# Fitting an antibody to a gamma-butyrobetaine hydroxylase-like domain

The antibody covers a surface of strands and adjoining loops, where nonpolar side chains lie among serines, asparagines and lysines. This surface belongs to a bacterial gamma-butyrobetaine hydroxylase-like N-terminal domain-containing protein. All structures and binding outcomes here are computed rather than measured.

Target: MSPQKLEIENSDTLKITWNDNSVDKIKLVDLRKNCPCAICSSQEPGSDEMIVRRYIDSQVQVASISPVGQYAINIIWKDGHNTGIYEYDYLKELAGKFKVN

Starting antibody Fv: VH: EVQLVESGGGLVQPGGSLRLSCAASGFTDSNFGLHWVRQAPGKGLEWVASIETKFDIKYYADSVKGRFTISADTSKNTAYLQMNSLRAEDTAVYYCARQPTDGPTDLAGFYWGQGTLVTVSS VL: DIQMTQSPSSLSASVGDRVTITCRASQSIGNFLAWYQQKPGKAPKLLIYSASSLQSGVPSRFSGSRSGTDFTLTISSLQPEDFATYYCQQTLDPPRTFGEGTKVEIK

Predicted complex (target, then binder):
């Protein structure tokens, strides 16, 4: 399953129209919190501690999105963070986990 | 061997419309990222609009939002700029510039056409 | 919008001189900066992308560097063919604005 269209809604939500015409929506903050790059993913949740990470606007606003091969997207955030490669299966997983109401 | 060729420029009255084309040859990718950049006579470069065709993502400068529409026909390896409600300040040479063909994430204009002149004159 | 302040607006130099052109971004843009050369009547040509990466086919006398929001294009030994106007562009966030340009004249 691959995206055919990507849109930013309300300045805070990624809307994904998949090639079967189904639609998923993911909050940008949830995409940023779950960035799969080595730096972001190295923050292992190994403690019982509730860690509230505070994000500034530029960290959770998208500057651009680019395709990566036939399997992923790269998101460039307005703070310049650009190392996250979100595979399509991962996007589908995040959409299921963090359903937008 | 890689070429971008703009066409569709010309003389038009204020309030008129033009459609610019940017035809590419020598590119092997079915989808592309492309920019329109304009240069008024004797002035610097101004970014106008961008498209990423795989996901249909479009961006516009505030000065052209609502008047200009970027689009592409990937089967023809061609991008378009539909310009409506033209104003004297839209007078410029319009260049198309294309992102790299081999999959880097850089958004700079790696390949440029030679430009097409749009003159908006009453 | 991110403003790109480019300086100087023009300069004259001799063949062989070291030439430095600067751009300052009004806010952080990381390494999302490109440098272009434009000769009269011609389209721009990319020299540097990602602040410091040299584009294929560009002579090694051209280099780019970054310090915070300050960016520098250097021509280590100016050649007669380097007569042109040079532009920086931030490539991070739409509108992807250009600097106002630097005209380089060869004596």
């Amino acid at each position: 399953m691959s995206p055919q269209k990507l849109e930013i809604e309300n300045s805070d939500t990624l809307k994904i129209t998949w090639n079967d015409n189904s639609v998923d929506k993911i909050k940008l903050v949830d995409l940023r919190k779950n960035c799969p790059c080595a730096i972001c993913s190295s923050q292992e949740p190994g403690s019982d501690e509730m860690i509230v990470r505070r994000y500034i606007d530029s960290q959770v606003q998208v500057a651009s999105i680019s395709p990566v091969g036939q399997y992923a997207i790269n998101i460039i955030w307005k703070d310049g963070h650009n190392t996250g490669i979100y595979e399509y299966d991962y996007l589908k997983e995040l959409a299921g986990k963090f359903k937008v109401n | 061997e890689v070429q971008l060729v703009e066409s569709g420029g010309g003389l038009v009255q204020p309030g008129g419309s033009l459609r610019l084309s940017c035809a590419a040859s020598g590119f092997t990718d079915s989808n592309f990222g492309l920019h329109w950049v304009r240069q008024a006579p004797g002035k610097g470069l101004e970014w106008v609009a961008s498209i990423e065709t795989k996901f249909d993502i479009k961006y516009y400068a505030d000065s052209v939002k609502g008047r200009f529409t970027i689009s592409a026909d990937t089967s023809k390896n061609t991008a378009y700029l539909q310009m409506n409600s033209l104003r004297a300040e839209d007078t410029a040479v319009y260049y198309c510039a294309r992102q790299p063909t081999d999959g880097p994430t850089d958004l700079a204009g790696f390949y440029w056409g030679q430009g097409t002149l749009v003159t908006v004159s009453s | 919008d991110i403003q790109m302040t480019q300086s100087p607006s023009s300069l004259s130099a001799s063949v062989g001189d070291r030439v430095t052109i600067t751009c300052r971004a009004s806010q952080s843009i990381g390494n999302f900066l490109a440098w272009y050369q434009q000769k009269p009547g011609k389209a721009p040509k990319l020299l540097i992308y990602s602040a410091s990466s040299l584009q294929s086919g560009v002579p090694s006398r051209f280099s780019g560097s970054r310090s915070g929001t300050d960016f520098t294009l250097t021509i280590s030994s100016l050649q007669p063919e380097d007569f042109a106007t040079y532009y920086c562009q931030q490539t991070l966030d739409p509108p992807r604005t250009f600097g106002e340009g630097t005209k380089v004249e060869i004596k």

Antibody residues are marked heavy or light and numbered sequentially along each chain. Each round modifies the parent sequence, the best design so far, and only improved variants are carried forward.

## Round 1

Problem: Heavy Phe55 in CDR-H2 nestles against target Pro3, Leu6, Pro67, Ile73 and Tyr88, sharing a backbone hydrogen bond with Leu6. What does heavy p.Phe55Val do?

Solution: The variant is predicted to bind worse and cannot be placed reliably on the target. Valine is probably too short to span this nonpolar patch.

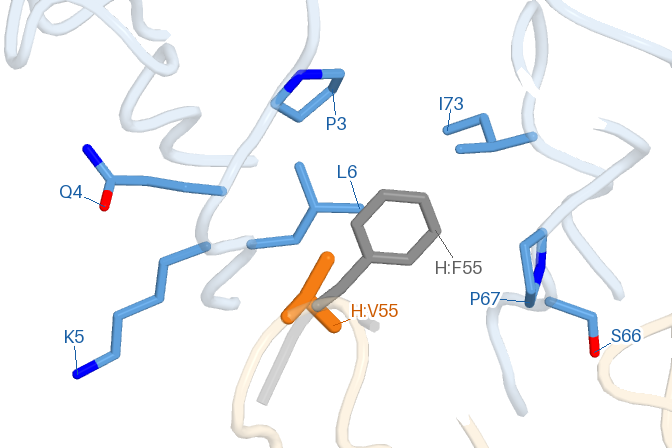
Heavy p.Phe55Val is overlaid on the parent pose near target Leu6, Pro67 and Ile73, with the old side chain gray, the new orange and the target blue. Each close-up shows one of several predicted models, with close polar atoms joined by dashes; a bond that most other predictions lack is treated as absent in the text.

## Round 2

Problem: Light Arg96 in CDR-L3 grazes target Ala63 and Ser64. What follows from reversing its charge with p.Arg96Glu?

Solution: The predicted effect is negative, and the docking becomes uncertain. Such faint contacts do not explain the loss.

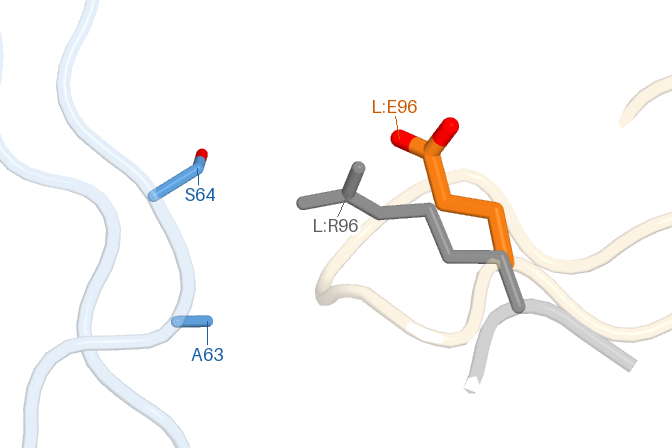
Light p.Arg96Glu is overlaid near target Ala63 and Ser64.

## Round 3

Problem: Light Phe32 in CDR-L1 rests on target Ile76, Gly80 and Asn82. Heavy Leu107, light Pro94 and light Arg96 skim the target's Ala63–Ser66 strand. How does heavy p.Leu107Tyr fare with light p.Phe32Trp, p.Pro94Ser and p.Arg96Asp?

Solution: The combination is inferior by the score, with no dependable binding geometry. Larger rings may crowd the surface, but no single substitution can be blamed.

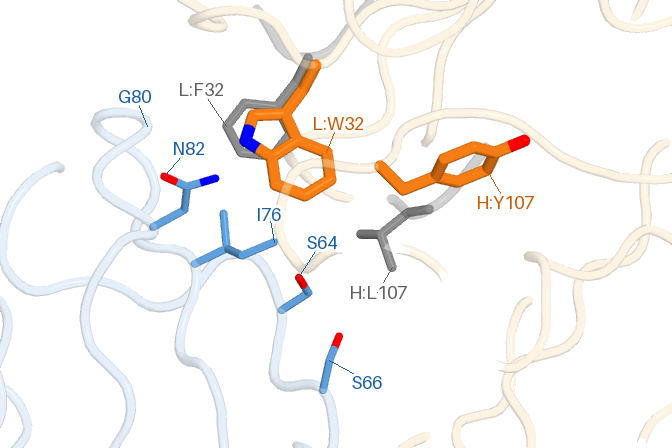
Light p.Phe32Trp and heavy p.Leu107Tyr are overlaid near target Ser64, Ser66, Ile76 and Asn82.

## Round 4

Problem: What if light Arg96, beside target Ala63 and Ser64, becomes small and neutral through p.Arg96Thr?

Solution: This is expected to reduce affinity, and no clear pose emerges. Since threonine is uncharged, added negative charge is probably not the whole explanation for round 2.

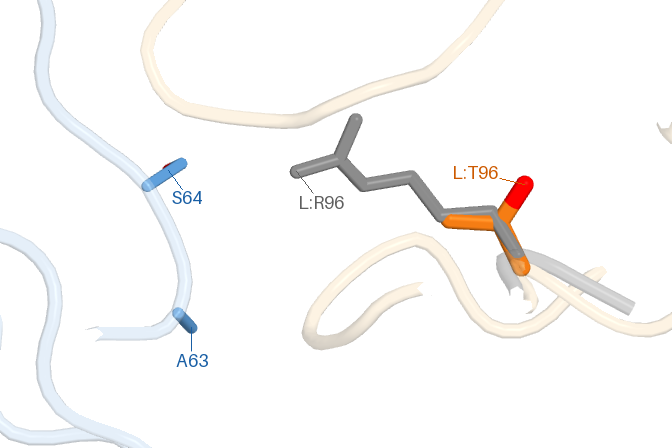
Light p.Arg96Thr appears beside target Ala63 and Ser64.

## Round 5

Problem: Heavy Asp56 and light Asp93 form salt bridges with target Lys5 and Lys78, respectively, while light Phe32 covers target Ile76, Gly80 and Asn82. What comes of heavy p.Asp56Tyr with light p.Phe32Ile and p.Asp93Gly?

Solution: By the model, this variant is less likely to bind. Its contacts are unresolved, but removing both carboxylates and a ring plausibly costs charge pairing and packing.

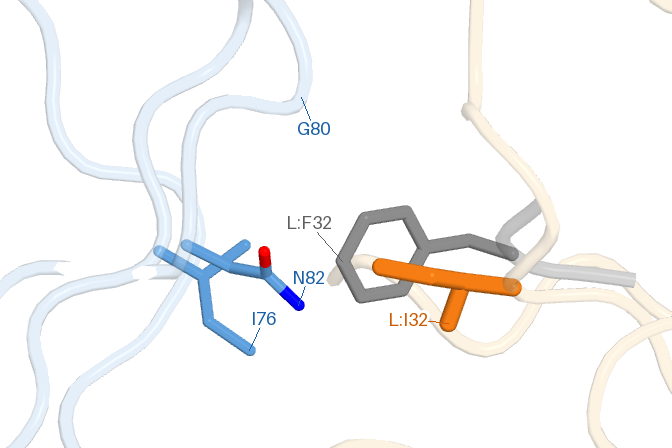
Light p.Phe32Ile is overlaid near target Ile76, Gly80 and Asn82.

## Round 6

Problem: Light Leu92 in CDR-L3 lies against target Ala63 and Gly80. What is the effect of p.Leu92Arg?

Solution: Predicted binding worsens, leaving the orientation uncertain. A long, positive side chain may fit poorly so near target Lys78.

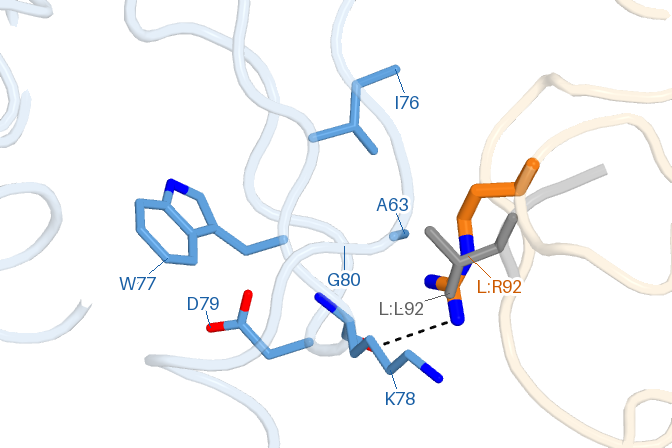
Light p.Leu92Arg appears with target Ala63, Lys78 and Gly80.

## Round 7

Problem: Light p.Arg96Phe puts a ring where arginine brushes target Ala63 and Ser64. How does it compare?

Solution: It is inferior by the score and lacks a trustworthy pose. Bulk alone apparently cannot replace arginine, which may help organize the antibody's own loops.

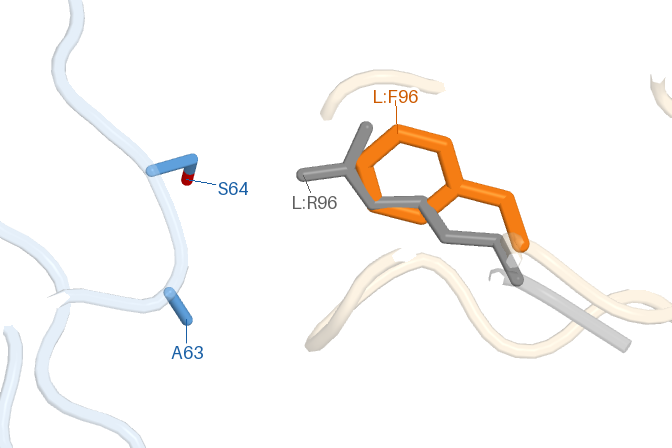
Light p.Arg96Phe appears beside target Ala63 and Ser64.

## Round 8

Problem: Heavy Tyr59 grazes target Ala63, Ser64 and Ile65, and heavy Leu107 grazes target Ser64 and Ser66. Heavy Thr53 and Thr101 make no lasting contact. What do heavy p.Thr53Ser, p.Tyr59Arg, p.Thr101Asp and p.Leu107Thr do together?

Solution: They are expected to enhance affinity, and all enter the parent sequence. Heavy Arg59 hydrogen-bonds to the backbone of target Ala63, heavy Thr107 brushes target Asn82, and the other two still lack regular contact. Arginine's flexible reach may suit an exposed strand backbone, though its contribution is not isolated.

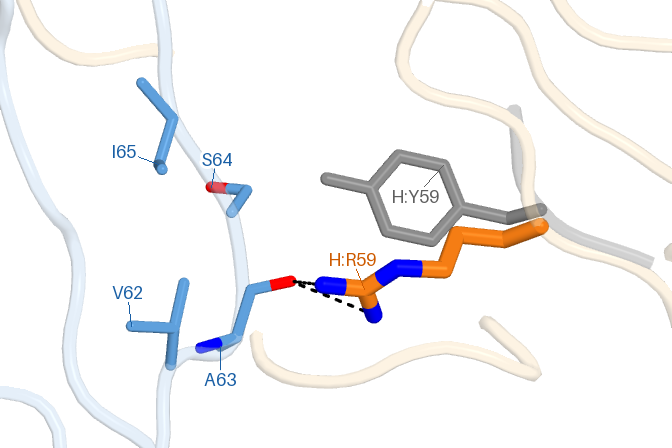
Heavy p.Tyr59Arg appears along target Val62 to Ile65.

## Round 9

Problem: Heavy Phe55 covers target Pro3, Leu6, Pro67 and Ile73. Heavy Thr105 and Thr107 skim target Ile76 and Asn82, respectively, and light Leu92 meets target Gly80. How do heavy p.Phe55Thr, p.Thr105Val and p.Thr107Ser fare with light p.Leu92Ile?

Solution: The variant is predicted to bind far worse, with no reliable placement. Putting small, polar threonine on the nonpolar patch is a plausible cause, although the milder substitutions may contribute.

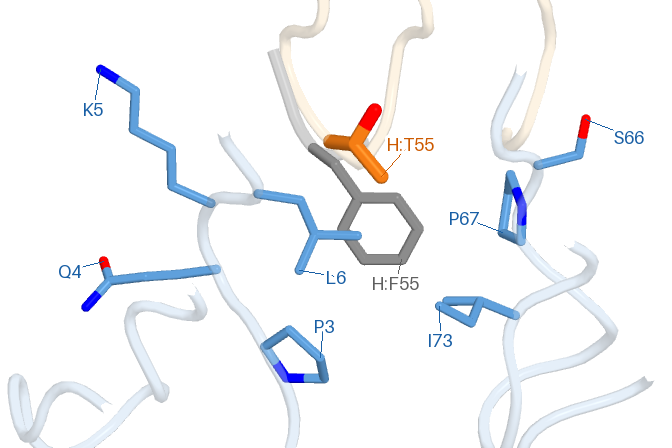
Heavy p.Phe55Thr is overlaid near target Pro3, Leu6, Pro67 and Ile73.

## Round 10

Problem: Heavy Phe55 occupies the target's Leu6 patch, heavy Ile57 contacts target Ile65, and light Asp93 pairs with target Lys78. What results from heavy p.Phe55Gln and p.Ile57Phe with light p.Asp93Ile?

Solution: The predicted effect is strongly negative, and the interface is undefined. A ring two positions along apparently cannot offset losing the original ring and an acidic partner for lysine.

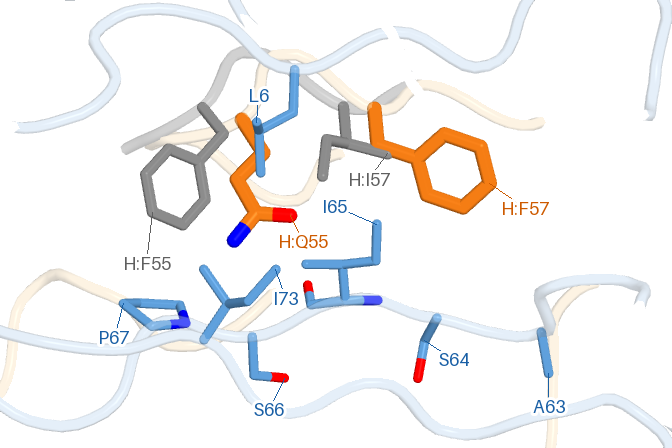
Heavy p.Phe55Gln and p.Ile57Phe are overlaid near target Leu6, Ile65 and Pro67.

## Round 11

Problem: Heavy Arg59 bonds to target Ala63, heavy Pro104 brushes target Asn74, and light Leu92 rests on target Gly80. What happens with heavy p.Arg59Pro and p.Pro104Lys plus light p.Leu92Tyr?

Solution: The model makes binding much less likely and settles on no pose. Proline cannot donate arginine's hydrogen bond, and adding or removing prolines may reshape both heavy loops.

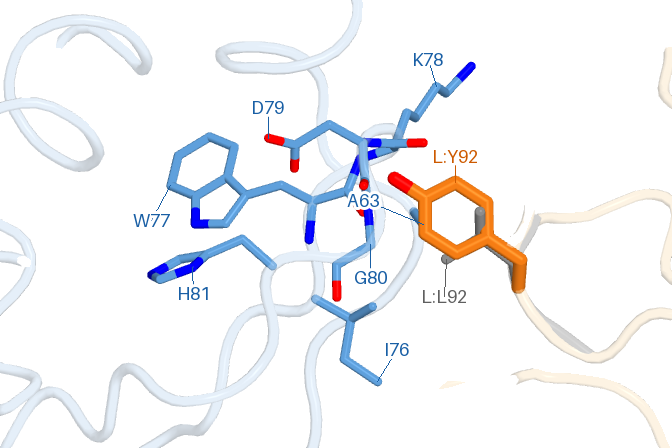
Light p.Leu92Tyr is overlaid near target Ala63, Lys78 and Gly80.

## Round 12

Problem: Heavy Phe55, heavy Ile57 and light Phe32 pack around target Leu6, Ile65 and Ile76, respectively. How do heavy p.Phe55Ala and p.Ile57Leu fare with light p.Phe32Leu?

Solution: The set is far inferior by the score, with no convincing docking. All three positions stay nonpolar, suggesting that size and shape matter too.

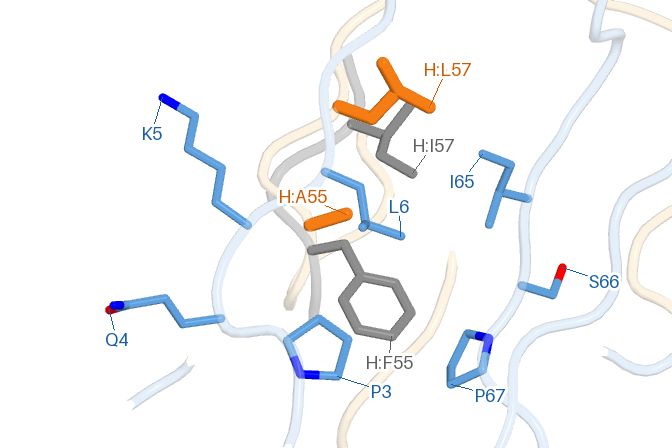
Heavy p.Phe55Ala and p.Ile57Leu are overlaid near target Leu6, Ile65 and Pro67.

## Round 13

Problem: Heavy Gly103 in CDR-H3 has no consistent target contact. What does p.Gly103Asp do?

Solution: The variant is predicted to bind better and becomes the parent sequence. Aspartate has no consistent partner either, so contacts do not explain the gain. Replacing glycine may restrain the loop.

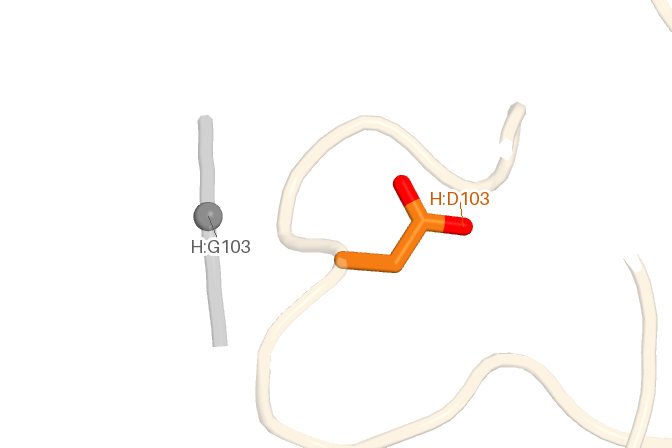
Heavy p.Gly103Asp is shown with the parent overlaid on the new pose and no target residue close enough to draw.

## Round 14

Problem: Heavy Gly33 in CDR-H1, heavy Gly109 in CDR-H3 and light Gly30 in CDR-L1 lack persistent target contacts. What follows from heavy p.Gly33Asn and p.Gly109Leu with light p.Gly30Ser?

Solution: The predicted effect is positive, and all join the parent sequence. Heavy Asn33 hydrogen-bonds to target Ser66, light Ser30 grazes target Gly80, and heavy Leu109 finds no regular partner. Heavy Pro104 and Thr105 now settle against target Asn74 and Asn82, respectively. The new bond and better-seated loops may both help, but their shares cannot be separated.

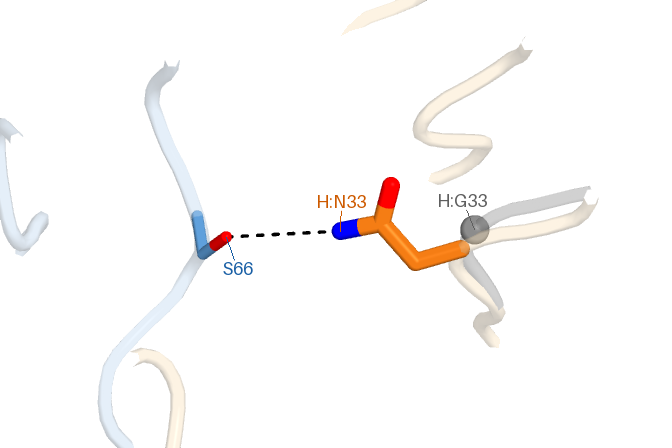
Heavy p.Gly33Asn appears beside target Ser66.

## Round 15

Problem: Heavy Glu52 contacts target Pro67, and heavy Phe55 covers the patch including target Leu6 and Tyr88. Light Ser30 and Arg96 skim target Gly80 and Ser64, respectively. What do heavy p.Glu52Asp and p.Phe55Tyr do with light p.Ser30Gly and p.Arg96Lys?

Solution: They are expected to reduce affinity sharply, and no credible pose remains. Even conservative substitutions alter geometry: tyrosine may bury a hydroxyl, while aspartate and lysine preserve charge without preserving shape.

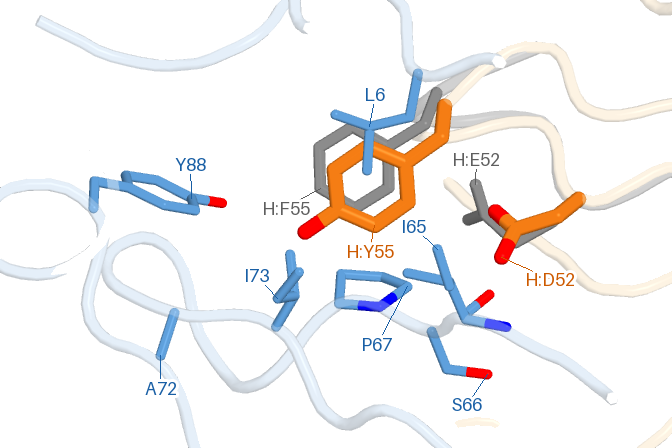
Heavy p.Phe55Tyr and p.Glu52Asp are overlaid near target Leu6, Pro67 and Tyr88.

## Round 16

Problem: Heavy Glu52 lies on target Pro67, heavy Asp56 pairs with target Lys5, and heavy Arg59 bonds to target Ala63. How do heavy p.Glu52Ile, p.Asp56Tyr and p.Arg59Phe compare?

Solution: Predicted binding is far worse. Heavy Ile52 only brushes target Ser64, Ile65 and Pro67, heavy Tyr56 disengages, and heavy Phe59 merely grazes target Ala63. Heavy Asn33 also loses its bond to target Ser66. The substitutions seem to surrender polar interactions for little packing.

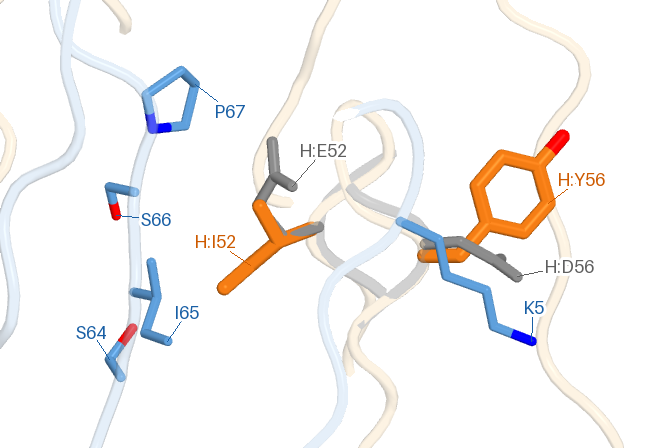
Heavy p.Glu52Ile and p.Asp56Tyr appear with target Lys5, Ser64 and Pro67.

## Round 17

Problem: Light Leu92 now loosely touches target Ala63, Ile76, Trp77, Lys78 and Gly80. What does p.Leu92Arg do in this parent sequence?

Solution: Binding is far less likely by the model, and the placement is uncertain. Losses in two backgrounds suggest that arginine's length or charge is unwelcome here.

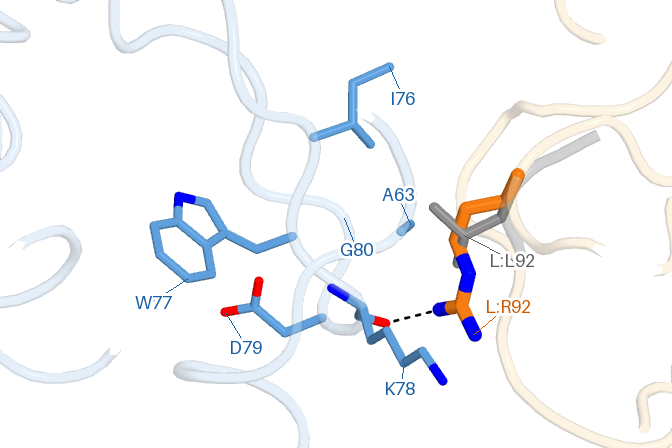
Light p.Leu92Arg appears with target Ala63 and Ile76 to Gly80.

## Round 18

Problem: Heavy Lys54 meets target Pro67, heavy Phe55 the target's Leu6 patch, heavy Pro104 target Asn74, and light Phe32 target Ile76, Gly80 and Asn82. What comes of heavy p.Lys54Leu, p.Phe55Val and p.Pro104Gln with light p.Phe32Val?

Solution: The variant is markedly inferior by the score. The antibody shifts: heavy Leu54 takes over the backbone bond to target Leu6, and heavy Val55 contacts target Leu6 and Ile65. Heavy Gln104 disengages, light Val32 only skims target Gly80 and Asn82, and heavy Glu52, Ile57 and Thr105 lose earlier packing. New contacts from heavy Asp29, Asn33 and Glu52 to target Gly69, Ile65 and Ser64, respectively, apparently cannot compensate.

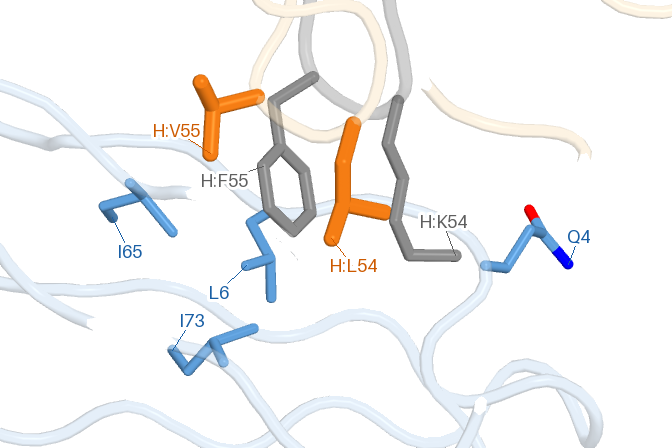
Heavy p.Phe55Val and p.Lys54Leu appear near target Leu6, Ile65 and Ile73, with the parent overlaid on the new pose.

## What the predictions favor

The best design comes from round 14 and carries the substitutions of rounds 8, 13 and 14. It is predicted to bind far better than the start, with moderate confidence in its interface.

Final antibody Fv: VH: EVQLVESGGGLVQPGGSLRLSCAASGFTDSNFNLHWVRQAPGKGLEWVASIESKFDIKRYADSVKGRFTISADTSKNTAYLQMNSLRAEDTAVYYCARQPDDDPTDTALFYWGQGTLVTVSS VL: DIQMTQSPSSLSASVGDRVTITCRASQSISNFLAWYQQKPGKAPKLLIYSASSLQSGVPSRFSGSRSGTDFTLTISSLQPEDFATYYCQQTLDPPRTFGEGTKVEIK

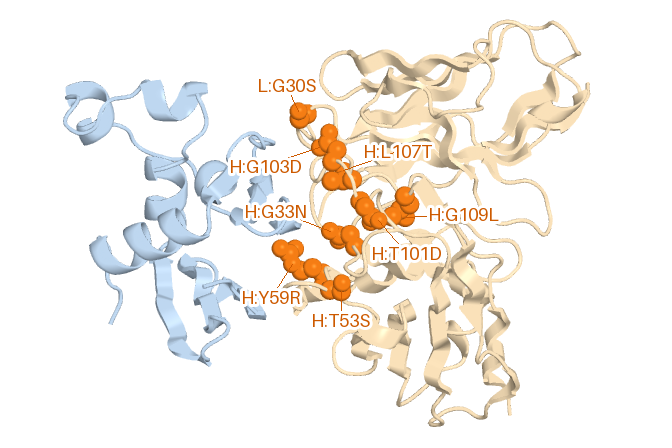
The final complex shows the target in pale blue, the antibody in pale orange and the changed side chains as orange spheres.

The predictions favor phenylalanine at heavy 55, spanning target Pro3, Leu6, Pro67, Ile73 and Tyr88, flanked by packing from heavy Glu52, Lys54 and Ile57. They also favor light Leu92, light Arg96 and heavy Asp103, all supported by single substitutions despite little or no target contact.

Grouped substitutions give less direct support for light Phe32 over target Ile76, Gly80 and Asn82, and for acidic side chains at heavy 56 and light 93 facing target Lys5 and Lys78. The same holds for hydrogen bonds from heavy Asn33 and Arg59 to target Ser66 and Ala63, and for compact heavy Pro104 and Thr105 against target Asn74 and Asn82.

The predictions argue against shrinking the contacting phenylalanines, exchanging polar partners for nonpolar bulk, placing arginine at light 92 or removing it from light 96.